# Side-chain swaps in a nanobody against very short patch repair endonuclease

The starting design is a 123-residue nanobody with no reliably predicted placement on its target, the very short patch repair endonuclease from Pseudomonadota. Every structure and outcome here comes from a model's prediction, not from an experiment.

Target sequence: MDVVDAATRSRMMSGIRSANTKPEMIVRRYLHARGFRYRLHVRALPGSPDLVLPKYKVAVFVHGCFWHRHEGCRYATTPASNADRWKLKFDSNTARDARNASMLTAAGWRIIVVWECELKRDPEERLGSLVCEIVSRNGGNSLQSSEYQIQTYC

Starting nanobody: EVQLVESGGGLVQPGGSLRLSCAASGFDISEYANSWVRQAPGKGLEWIGTIFVDGSTFYNPSLKSLVTISRDNSKNTLYLQMNSLRAEDTATYYCAAHKLKYSGSIYYGEAYWGQGTTVTVSS

The predicted pose of the binder on its target:
Amino acid sequence: MDVVDAATRSRMMSGIRSANTKPEMIVRRYLHARGFRYRLHVRALPGSPDLVLPKYKVAVFVHGCFWHRHEGCRYATTPASNADRWKLKFDSNTARDARNASMLTAAGWRIIVVWECELKRDPEERLGSLVCEIVSRNGGNSLQSSEYQIQTYC
Amino acid sequence: EVQLVESGGGLVQPGGSLRLSCAASGFDISEYANSWVRQAPGKGLEWIGTIFVDGSTFYNPSLKSLVTISRDNSKNTLYLQMNSLRAEDTATYYCAAHKLKYSGSIYYGEAYWGQGTTVTVSS
Repeated sequence: MDVVDAATRSRMMSGIRSANTKPEMIVRRYLHARGFRYRLHVRALPGSPDLVLPKYKVAVFVHGCFWHRHEGCRYATTPASNADRWKLKFDSNTARDARNASMLTAAGWRIIVVWECELKRDPEERLGSLVCEIVSRNGGNSLQSSEYQIQTYC
Repeated sequence: EVQLVESGGGLVQPGGSLRLSCAASGFDISEYANSWVRQAPGKGLEWIGTIFVDGSTFYNPSLKSLVTISRDNSKNTLYLQMNSLRAEDTATYYCAAHKLKYSGSIYYGEAYWGQGTTVTVSS
């Protein structure tokens, strides 16, 4: 019996809040165990990032792939029924994400997105690279340049 | 060729008001999100607010009651109205025009910045 699939479907249909999700807790615990200091859901910042690391001026978003439209991801499907209504909903979500990213980067914040599917597939790999992105001066994205630097190993 | 030029800075008394302008050339400001950002001496960048292509505005909650952003597309110019100025509002004020795209896990795109205009609030 695949109870996990049913629970996942129910959360998607109900529009359950993205705060304090299981993927968020995975990221929080990993960083806490490694001595990172962070703040949660800072309301003064656009988009209320899931984690904020002021020492690095990094804002971390932990995105569900369905709602935030992870490009190329098998979990970013569009239901066949009511496809037009779903498209409007998805366009609203991605527009909101883009606005929040614009405002955050204008304020000098680096943005790092962690996708739920990355944590399902290989959590140790993604979380390891997340740490590298946080501690690197060039990790994440900003409005400092139109080009992004290639990250080095940490 | 692309340029943003801020003007209207200067010395102002506490409690006073000031309107800053940001004139764009070489591109159409209406196709971009436009932001005002400031940097007080010895401090990092502080976001003031952003006006988007559709005209919607969003402000830093700590400044919302003191500032208003507007844009005149026919003059290709962004404005910042500041009221009830305090000594802590002393800073260099920058405008930015930006358009970000998200492709997979990377944000990229265009961002143009002005050189800044200095506002000093002192009695």

Numbering runs sequentially along each chain and follows no antibody scheme. Swaps are always in the binder, and each round is compared with the template, the best design so far.

## The CDR2 and CDR3 loops

Carrying H98A in CDR3, the binder is predicted to bind worse than the template. Alanine removes histidine's ring and its capacity for side-chain hydrogen bonds, but neither version is placed well enough to identify a lost contact.

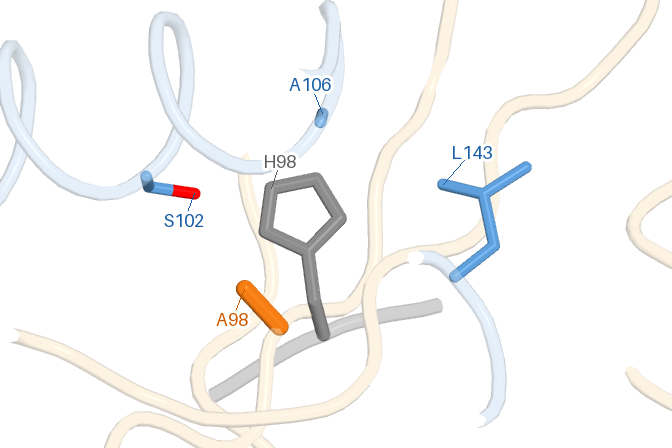
H98A beside target S102 and A106, with the old side chain gray, the new one orange and target residues blue. The close-ups each come from a single predicted structure, whose polar contacts are dashed; the discussion ignores those that don't recur across predictions.

If F52Y is made in CDR2, the binder is expected to bind worse. The swap adds only a hydroxyl to the ring. Both placements are uncertain, so contacts cannot explain the cost.

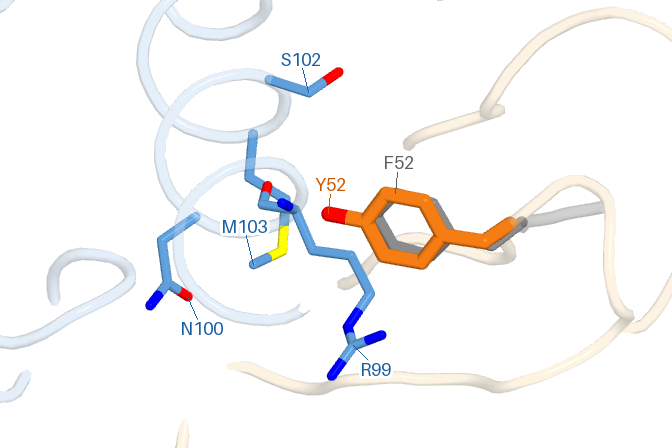
F52Y with target R99, N100, S102 and M103.

Prediction places F52R/Y102V below the template. An aromatic ring in CDR2 becomes a flexible, positive side chain, and one in CDR3 becomes small and branched. There is no dependable pose, and the two effects cannot be separated.

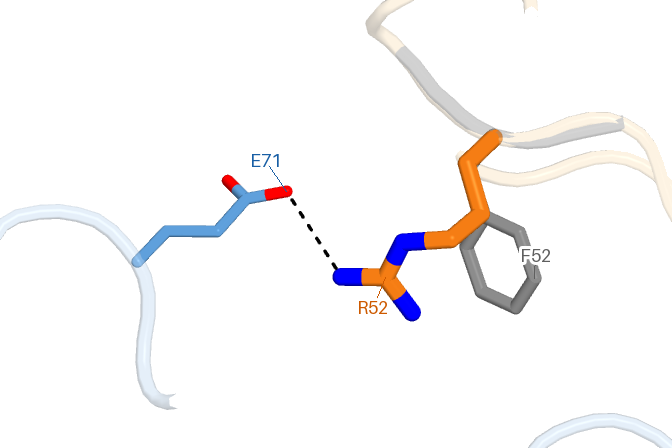
F52R near target E71, with the old binder overlaid on the new pose.

Binding is modelled for F52E, and the swap hurts it. The placement is still unresolved, but both single swaps toward polarity have now lost ground, hinting that binder position 52 prefers a nonpolar side chain.

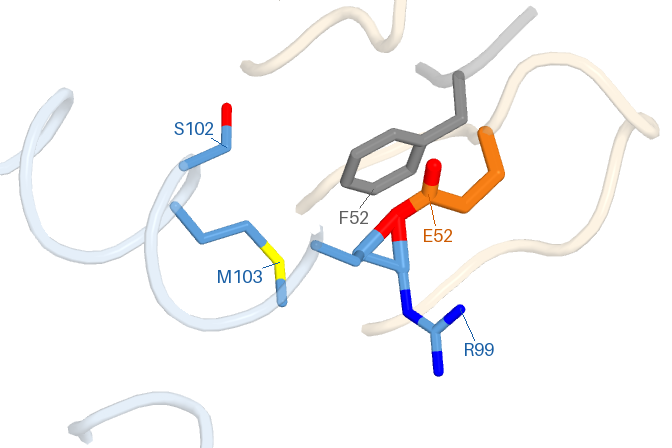
F52E with target R99, S102 and M103.

With Y107Q in CDR3, predicted binding deteriorates. A flexible amide replaces the aromatic ring, again without trustworthy contacts to interpret. The starting design remains the template.

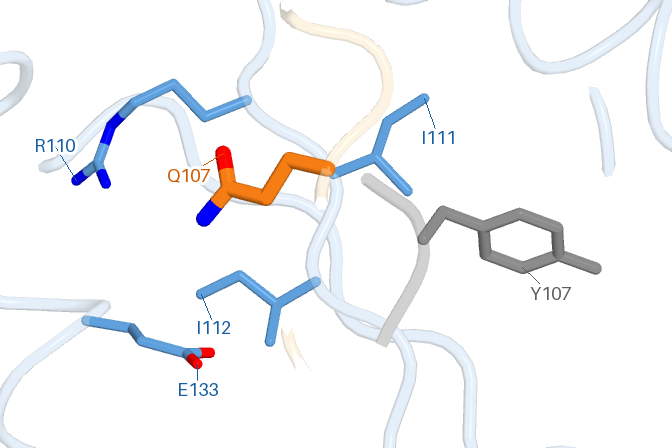
Y107Q near target R110, I111, I112 and E133, with the old binder overlaid on the new pose.

## CDR3 and the target's helix and strand

Carrying G109A, the binder is predicted to bind better. It now takes a definite pose, with the new methyl group against T105 on a target helix. Alanine also restricts the backbone more than glycine does, so it may both fill a small space and steady CDR3. This variant becomes the template.

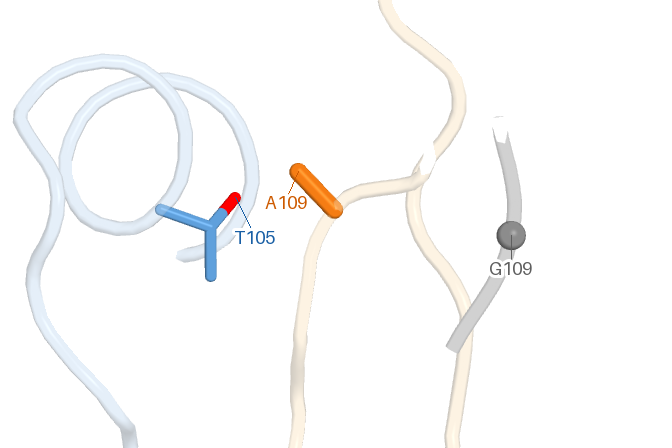
G109A beside target T105, with the old binder overlaid on the new pose.

If Y107I is made, the binder is expected to bind far better. Tyrosine touches target A101, I111 and V113 and forms a backbone hydrogen bond with I111, a strand residue. Isoleucine keeps that bond but rests only against target I111, so added contact cannot explain the gain. Its beta-branched, nonpolar side chain favors an extended backbone and may suit pairing with the strand. The swap is carried forward.

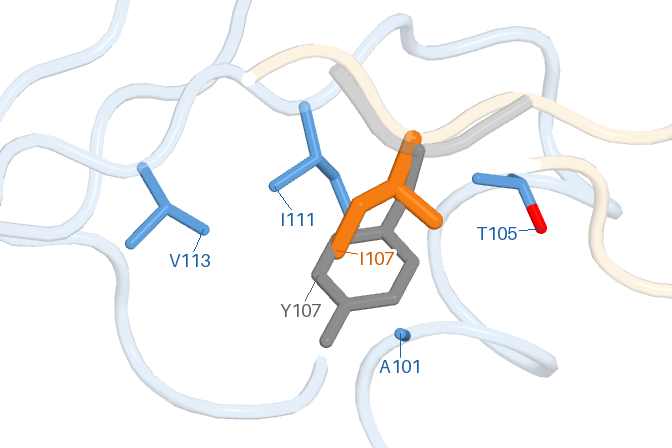
Y107I with target A101, T105, I111 and V113.

Prediction places S105V/A111G above the template. Valine keeps serine's backbone hydrogen bond with target V113 and trades a hydrogen bond to target R126 for nonpolar contact with V113. Binder residue 111 has no lasting target contact in either form.

Elsewhere, binder V37 meets target A107, binder W113 gains a hydrogen bond to the backbone of target A106, and binder L100 loses touch with target T105. Neither swap can be credited alone, and both enter the template.

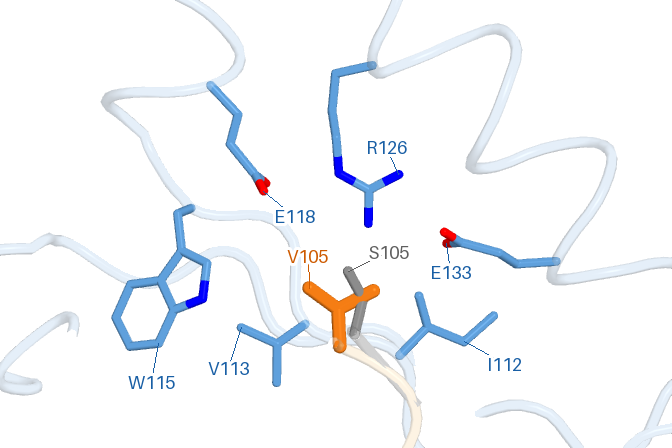
S105V with target V113, W115, E118 and R126.

Binding is modelled for A109G, and the swap hurts it greatly. Restoring glycine removes the methyl that lies against target T105, and the pose becomes uncertain again. Alanine appears to matter even with the later swaps in place, so it stays.

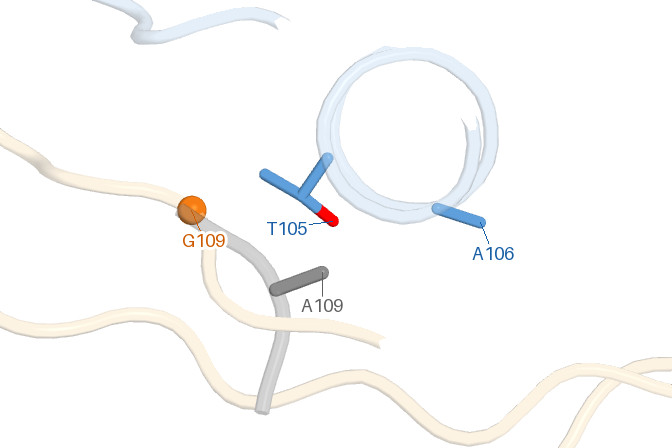
A109G beside target T105 and A106.

With V53T/V105S, predicted binding remains about the same. Binder residue 53, in CDR2, makes no persistent contact before or after. Serine retains the backbone bond to target V113 and recovers the hydrogen bond to target R126, perhaps offsetting valine's lost packing. Binder W113 loses its bond to target A106. The tie cautions against crediting valine alone for the earlier gain, and the template is unchanged.

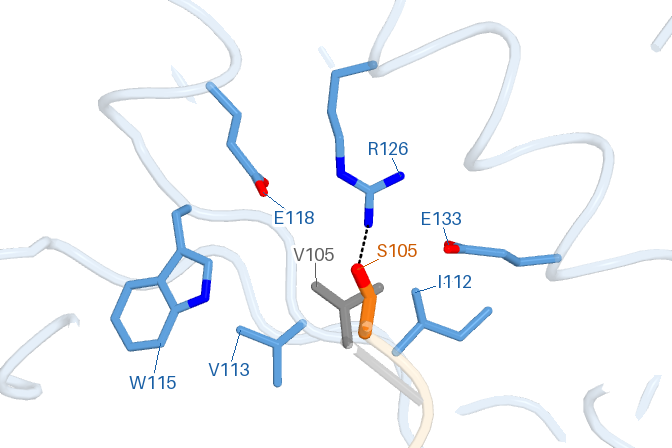
V105S with target V113, W115, E118 and R126.

Carrying V105K, the binder is predicted to bind much like the template. Lysine gives up the backbone bond and packing with target V113, forms a salt bridge with target E118 and touches target E133, but also approaches the positive charge of target R126. Binder Y108 gains contact with target G139, while binder L100 leaves target A98 and binder W113 loses its bond to target A106. Gains and losses plausibly cancel, and valine stays.

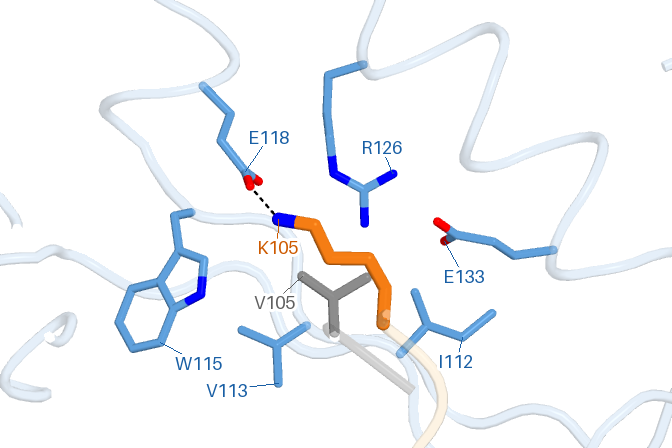
V105K with target V113, E118, R126 and E133.

## CDR2 and CDR3 across the binding face

If F52L is made, the binder is expected to bind far worse. In the template, the phenyl ring lies across target R99, S102 and M103 on the helix, whereas leucine leaves the binder without a clear placement. Being nonpolar is apparently not enough, and the ring's broad, flat face may be what fits.

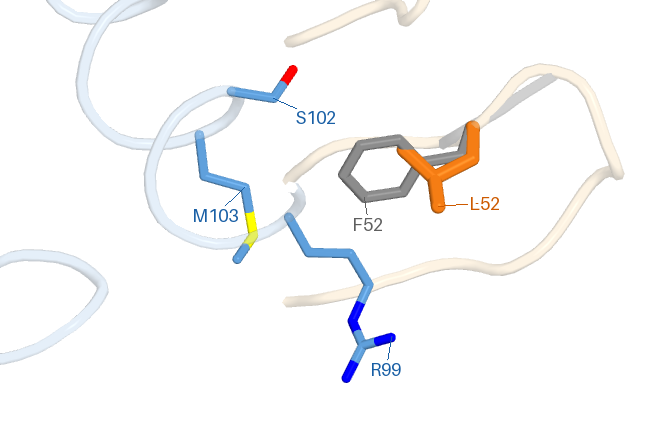
F52L near target R99, S102 and M103, with the variant overlaid on the template's pose.

Prediction places F58Q far below the template. This other CDR2 phenylalanine leans on target R99 and M103, whose long side chains offer good surfaces for a ring. The glutamine variant has no reliable pose, perhaps because a polar amide covers that patch poorly.

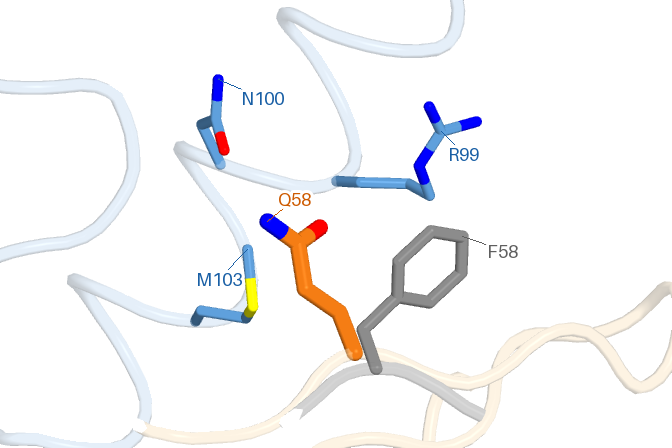
F58Q with target R99, N100 and M103.

Binding is modelled for I106Y, and the swap hurts it severely. Isoleucine touches target E133, while tyrosine also reaches target I112 and G139. However, binder V37 loses its packing with target A107, as does binder V105 with target V113. Binder W113 now touches target A106 without the hydrogen bond. The larger ring seems to gain local contact by shifting the rest of the interface.

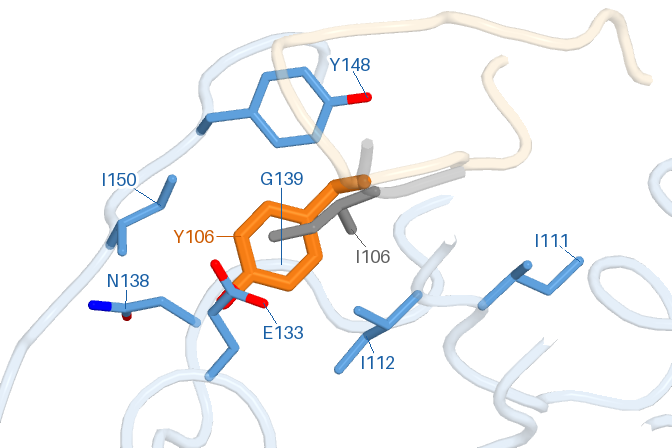
I106Y with target I112, E133 and G139.

With F58I, predicted binding deteriorates sharply. The ring's contacts with target R99 and M103 give way to an uncertain pose. Since polar and aliphatic replacements both fare badly, aromatic shape probably matters here too.

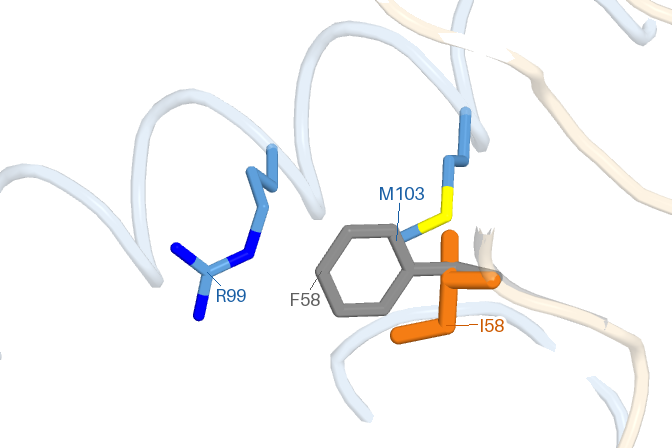
F58I near target R99 and M103, with the variant overlaid on the template's pose.

Carrying Y108N, the binder is predicted to bind far worse. Tyrosine only grazes target T105, yet with asparagine the binder cannot be placed with confidence. So faint a contact does not explain the loss, though the ring might support the shape of CDR3.

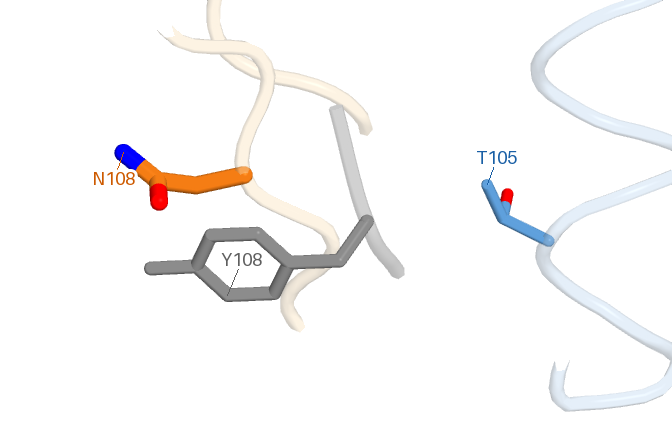
Y108N near target T105, with the variant overlaid on the template's pose.

If I107W is made, the binder is expected to bind far worse. Tryptophan still touches target I111 but loses the backbone bond to it. Binder V105 loses both its bond and its packing with target V113, and binder I106 parts from target E133. A new contact between binder W47 and target A107 does not compensate. The bulky indole probably pries CDR3 away from the strand.

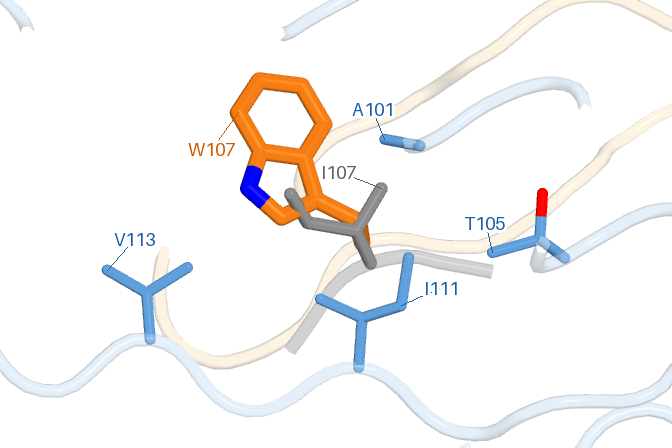
I107W with target A101, T105, I111 and V113.

Prediction places A109Y far below the template. Alanine fits against target T105, whereas tyrosine yields no settled pose. Together with the glycine round, this suggests a space that suits a methyl group but cannot hold a ring.

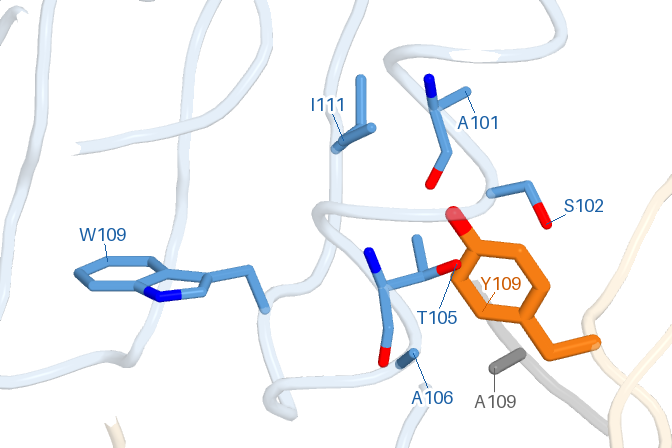
A109Y near target S102, T105, A106 and W109, with the variant overlaid on the template's pose.

## The whole interface

The best design overall carries S105V/Y107I/G109A/A111G. It is predicted to bind far better than the start, and its interface is modelled with confidence.

Final nanobody: EVQLVESGGGLVQPGGSLRLSCAASGFDISEYANSWVRQAPGKGLEWIGTIFVDGSTFYNPSLKSLVTISRDNSKNTLYLQMNSLRAEDTATYYCAAHKLKYSGVIIYAEGYWGQGTTVTVSS

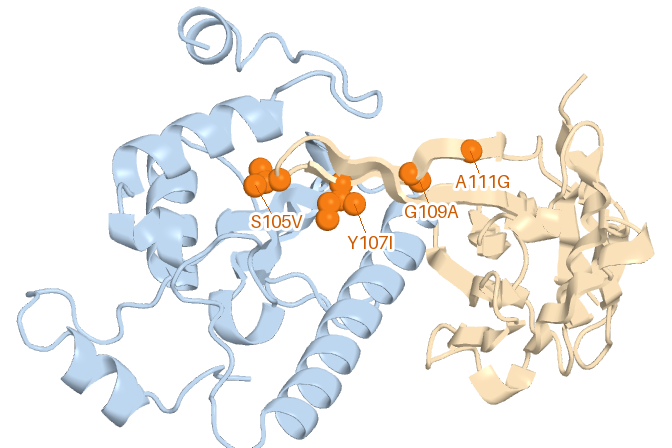
The final complex, with the target pale blue, the binder pale orange and side chains that differ from the start as orange spheres.

Against the target helix, the predictions favor phenylalanine at binder positions 52 and 58, covering target R99 and M103, and alanine at binder position 109, against target T105. They also favor keeping binder H98, which meets target S102 and A106 in the final model, and binder Y108, whose role is unclear. Binder V37, W47, T50, L100 and W113 make contacts too, but no round swaps them.

Along the target strand, the predictions favor backbone pairing with target I111, with compact, branched isoleucines at binder positions 106 and 107. Binder position 105 is more tolerant: valine, lysine and serine (tried alongside V53T) fare similarly.

The swaps to avoid, by these predictions, are those that replace either CDR2 phenylalanine, remove the ring at binder position 98 or 108, return 109 to glycine, or put a large aromatic side chain at 106, 107 or 109.